Designing a minibinder against a DUF5666 domain-containing protein

The target is a DUF5666 domain-containing protein from Methylophilaceae.

Target sequence: MKLCNLFSTLSLLTVSTLLVSTPAMADEEFIGRIEERPAGNLGIWTISGQQVEVTEKTDIEPEQGPLVVGACVEVEHDKGVASEIETIKPEKCGKH

Starting binder sequence: QNEEELEVEVYRDKDGDRWIAVIVRDGGLQRSFLMIRVTDEEIWYQEYTENGIEEFWFPRPPDQILEFTFEYNGKTYTLVYSVKENEAELYQ

All structures and binding changes described here are computed predictions, not experimental observations.

1. With V10→I/M35→L in the binder, predicted affinity rises, and this variant becomes the working design. Position 10 makes no lasting target contact before or after. On strand 3, leucine keeps methionine's contacts with target V68 and A71 but gives up G70. A less flexible side chain may suit this nonpolar patch, although neither substitution is tested alone.

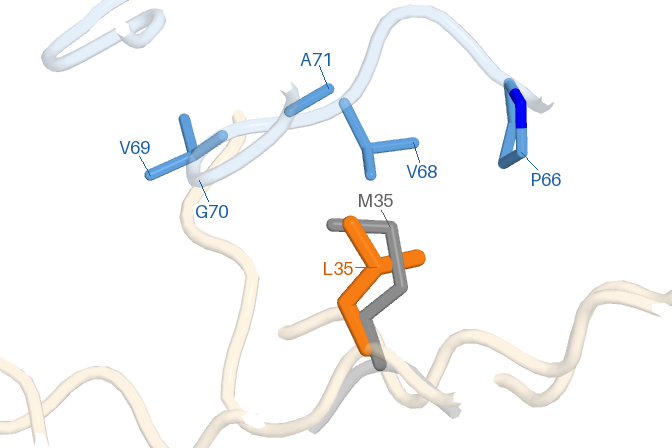
M35→L beside target V68, G70 and A71, with the old side chain gray, the new one orange and target residues blue. These views use one predicted model apiece and draw its polar contacts as dashes; the text counts only contacts that most of the models share.

2. Q46→T/Y48→H leaves predicted affinity about the same and is not kept. On strand 4, threonine loses glutamine's hydrogen bond to the target's G70 backbone, while histidine retains only the V69 contact of the tyrosine. New contacts elsewhere, including a salt bridge from binder D15 to target K89, may compensate.

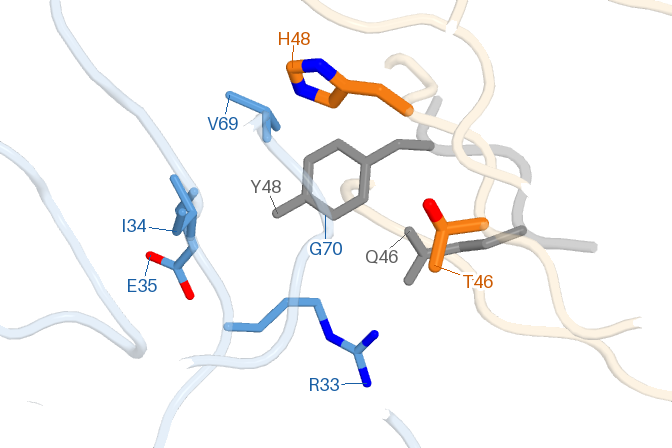
Q46→T and Y48→H near target R33, V69 and G70.

3. The A21→S/Q30→W/Y48→R variant is predicted to bind much more weakly and is dropped. Tryptophan preserves the backbone pairing with target R37 and reaches A39, but loses glutamine's hydrogen bond to the V69 backbone. Arginine abandons target V69 and G70, and serine loses a marginal contact with V68. Losing hold of this target loop at several points plausibly explains the result.

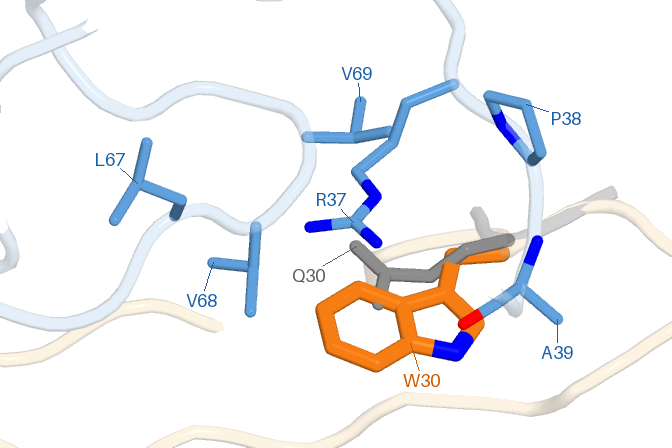
Q30→W near target R37, A39, V68 and V69.

4. W19→V/L35→W/R37→Y underperforms badly in silico and is discarded. No reliable bound arrangement emerges, so the new contacts are unknown. In the working design, W19 covers target Q64, G65, P66 and P90, L35 meets V68 and A71, and binder R37 forms a salt bridge with target E91. Shrinking the first, enlarging the second or neutralizing the third could each be responsible.

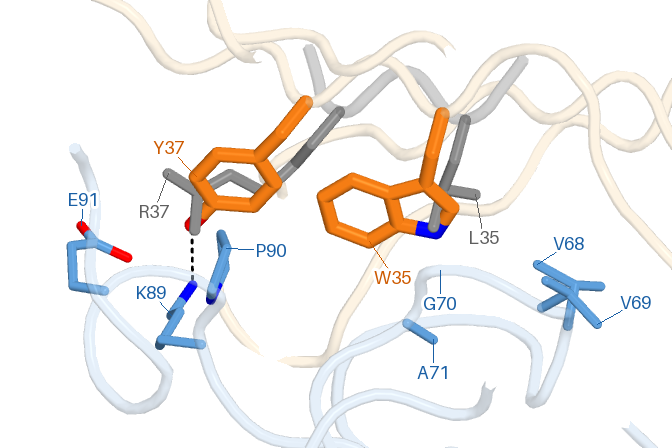
L35→W and R37→Y with target V68, A71, P90 and E91.

5. Predicted affinity falls with R25→K/L29→S, so the working design stands. Lysine sits closer against target A39 than arginine did, but serine gives up leucine's contact with target E36 and only grazes R37 through A39. Position 29 may need a longer side chain to reach E36.

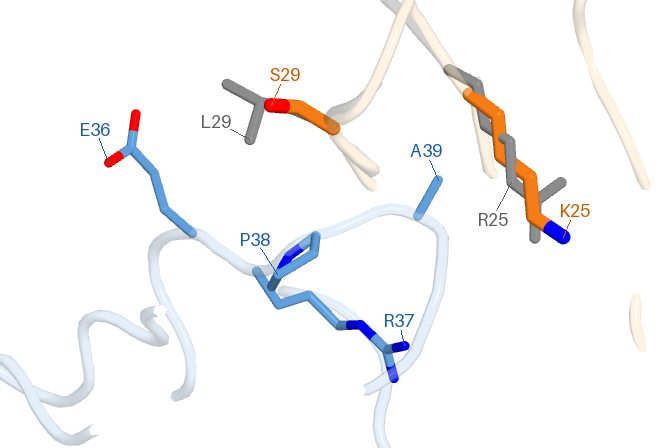
R25→K and L29→S beside target E36, R37, P38 and A39.

6. D13→E/L35→M brings a large fall in predicted affinity and is set aside. Glutamate still touches target Q64, and methionine still meets V68 and A71, but binder K14 loses its backbone hydrogen bond to target E63. The longer side chain at 13 may displace the adjoining loop, and undoing the leucine from step 1 may also contribute.

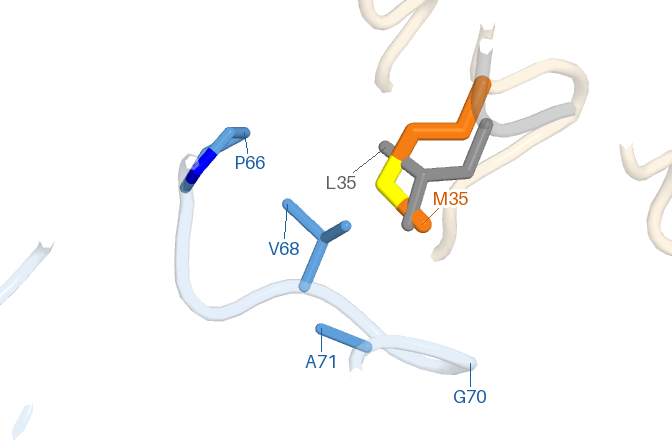
L35→M near target P66, V68, G70 and A71.

7. L34→A makes little difference in silico and is not carried forward. Neither side chain holds a contact with the target. Neighbors on a strand point in opposite directions, so position 34 probably faces away from the surface that L35 meets.

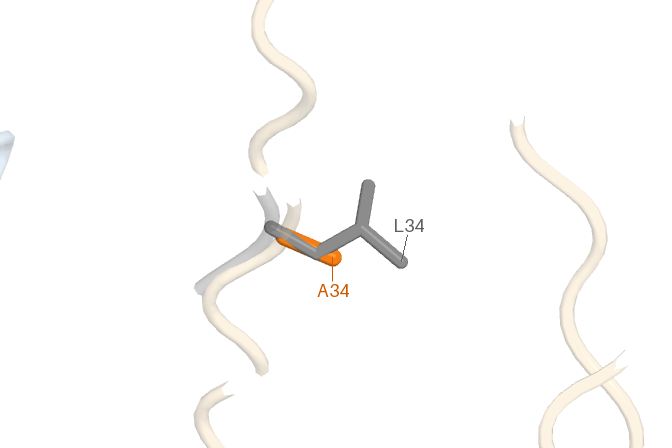
L34→A, with no target residue close enough to be drawn.

8. Predicted affinity holds steady with K14→P, and the working design keeps its lysine. Proline still touches target E63, but has neither a charge for the salt bridge nor an amide hydrogen, and the backbone hydrogen bond disappears too. These bonds therefore seem dispensable here, perhaps because proline stiffens the loop in return. Their loss alone is thus an uncertain explanation for step 6.

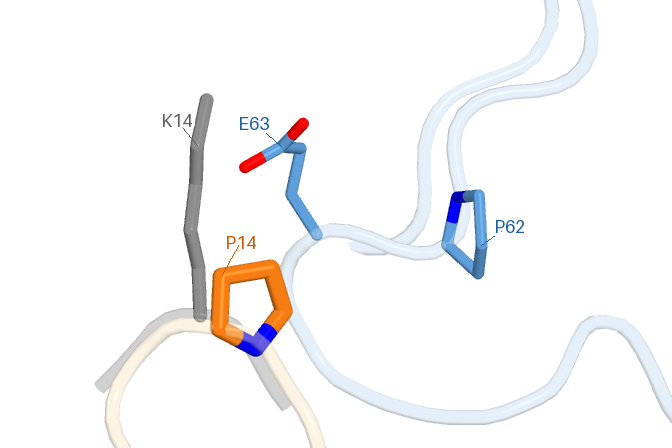
K14→P beside target P62 and E63.

9. The R25→L/E42→D variant is predicted to bind about as tightly as the working design and is not adopted. Leucine, like arginine, only brushes target A39. Aspartate withdraws the negative charge at 42 from the vicinity of target E91, with no evident net benefit.

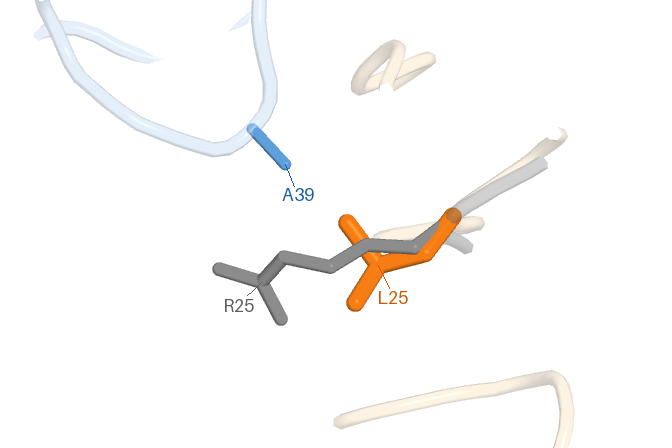
R25→L beside target A39.

10. R60→N outperforms the working design in silico and replaces it. This loop position has no persistent target contact with either side chain. Elsewhere, binder R25 settles against target A39 and hydrogen bonds to its backbone. The effect is presumably indirect, and the contacts do not reveal how it arises.

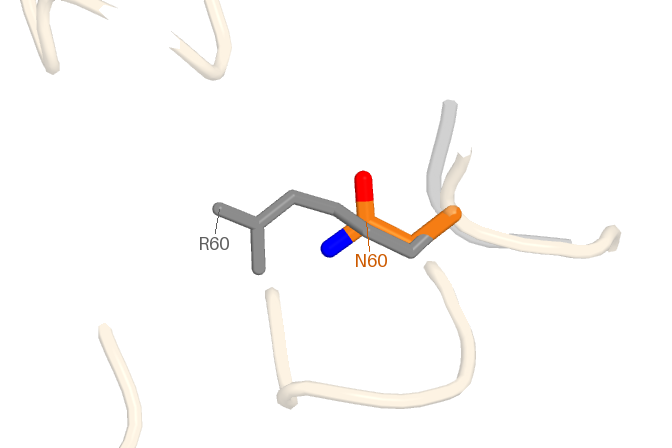
R60→N, with no target residue near enough to be shown.

11. With L29→K/Q46→L/P62→G, the binder is predicted to bind more tightly, and all three substitutions enter the working design. Lysine turns a simple contact with target E36 into a salt bridge. Leucine lies against target G70 without glutamine's hydrogen bond, while binder position 62 stays off the interface. Binder E42 and W44 also gain contacts with target H96. The new charge pair is a plausible contributor, but its share cannot be separated.

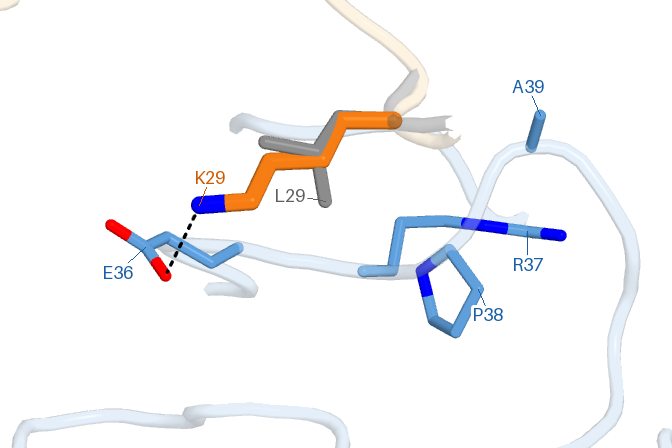
L29→K near target E36, R37, P38 and A39.

12. Predicted affinity falls sharply with W19→S/L46→D, which is rejected. Serine offers a hydrogen bond to the target's Q64 backbone in place of tryptophan's broad cover over Q64, G65, P66 and P90. Aspartate leaves target G70 for a salt bridge with R33, and the binder's K14–D15 loop loses bonds to target E63 and Q64. The new polar interactions apparently cannot make up for what is lost.

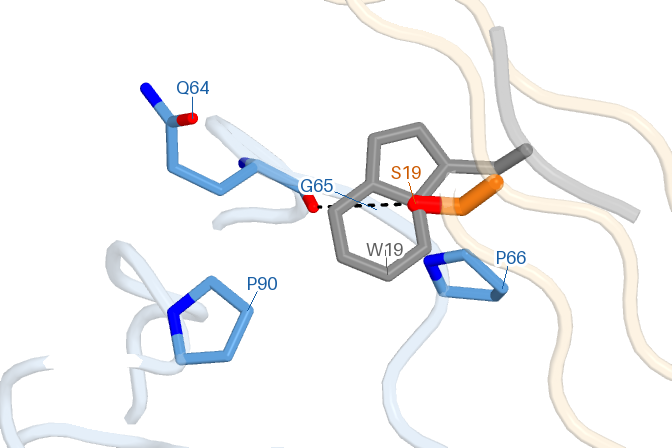
W19→S with target Q64, G65, P66 and P90.

13. Y11→F/S32→F/W44→L performs far worse in silico and is not retained. F11 keeps its contacts with target G65 and P66 and adds P62. However, F32 loses serine's hydrogen bond to the target's V69 backbone, and L44 no longer reaches target P90 or H96. The binder shifts and sheds hydrogen bonds to target E63, Q64 and A39. Added bulk at 32 or the missing ring at 44 seems a likelier cause than the change at 11.

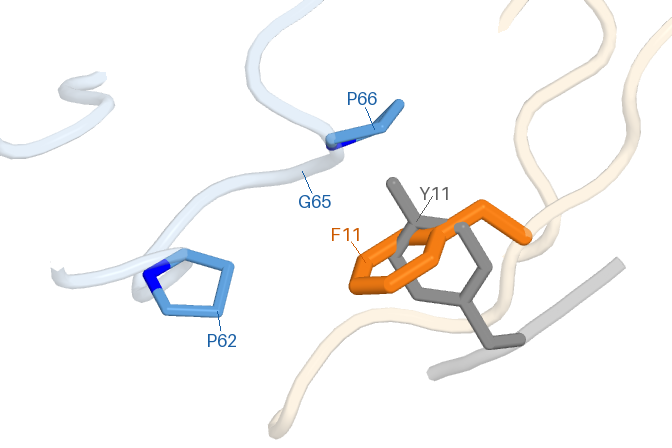
Y11→F near target P62, G65 and P66.

14. L46→D alone lowers predicted affinity greatly, so leucine stays. Aspartate again trades target G70 for a salt bridge with R33, while binder D15 loses target K89 and binder E42 loses H96. Since glutamine, threonine and leucine are all accommodated, the likely problem is the cost of partly burying a charge here. This substitution could account for step 12 by itself, leaving the effect of W19→S unresolved.

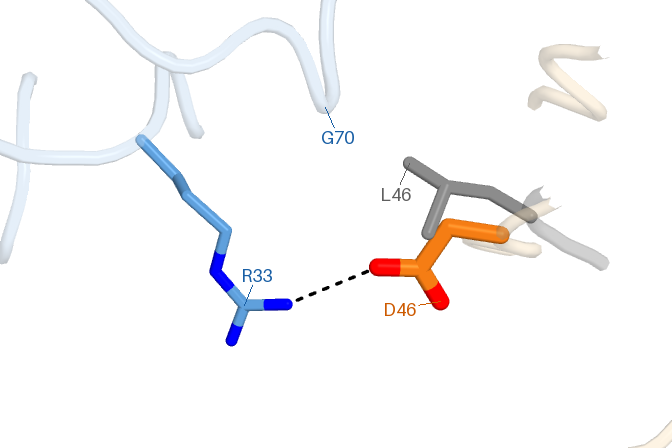
L46→D beside target R33 and G70.

15. The K14→I/L35→R variant is predicted to bind far more weakly and is abandoned. Its placement on the target is too uncertain to assign contacts. Position 14, beside target E63, tolerated proline earlier, so suspicion falls mainly on arginine, which would bring a charge to the nonpolar P66, V68 and A71 surface that L35 covers.

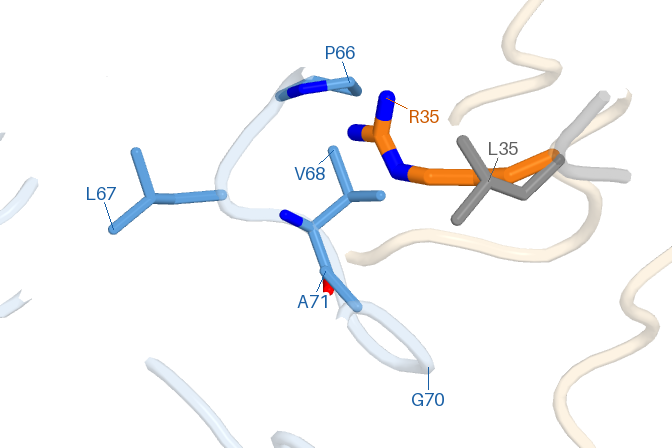
L35→R, with the variant laid onto the working design's pose, near target P66, V68 and A71.

16. R25→T/E42→D underperforms in silico, and the working design is unchanged. Threonine touches target A39 but lacks arginine's hydrogen bond to its backbone, and the shorter aspartate loses glutamate's hydrogen bond and contact with target H96. The design used in step 9 had neither bond to lose, which may explain why changing the same positions was harmless then.

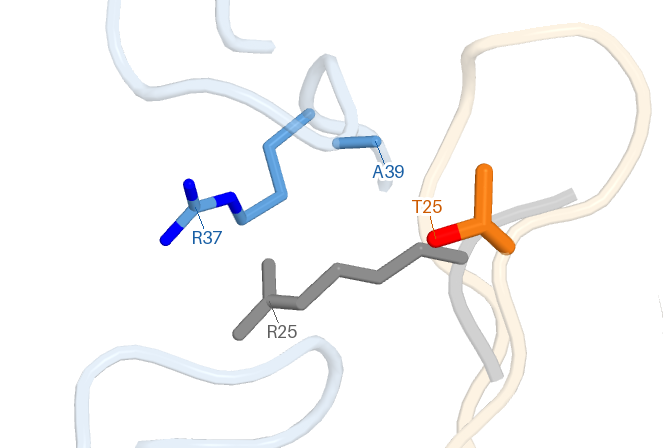
R25→T near target R37 and A39.

The best design is the one from step 11. It carries V10→I/L29→K/M35→L/Q46→L/R60→N/P62→G, has a confidently modelled interface, and is predicted to bind much more tightly than the starting binder.

Final binder sequence: QNEEELEVEIYRDKDGDRWIAVIVRDGGKQRSFLLIRVTDEEIWYLEYTENGIEEFWFPNPGDQILEFTFEYNGKTYTLVYSVKENEAELYQ

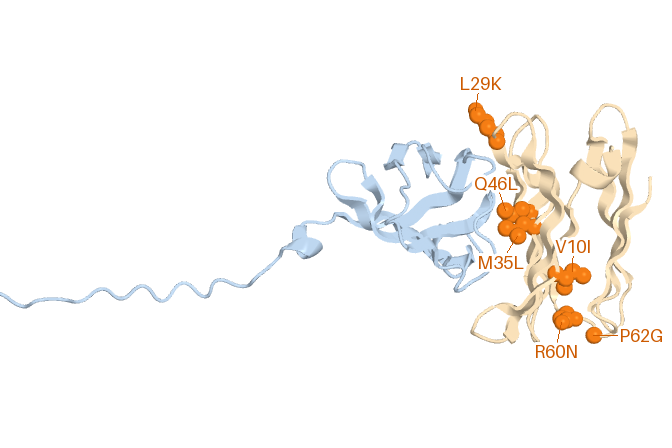
The final complex, with the target pale blue, the binder pale orange and side chains that differ from the start as orange spheres.

The predictions favor a binder sheet that covers the target's G65–A71 stretch and P90 with uncharged side chains. That means aromatics at binder positions 11, 19 and 44, leucine at 35, and a neutral residue such as leucine at 46. Binder Q30 and the small S32 supply hydrogen bonds to the target's V69 backbone, with Y48 alongside. Around this center, the favored design pairs binder K29 with target E36 and binder R37 with target E91, and uses the long side chains of R25 and E42 to reach target A39 and H96. Binder positions 14 and 34 appear more forgiving.

The clearest thing to avoid is aspartate at 46, even though it forms a salt bridge. The predictions also disfavor variants with bulky aromatics at 30, 32 or 35, arginine at 35 or 48, smaller residues at 19, 29 or 44, or glutamate at 13, although each of these is tested only in combination.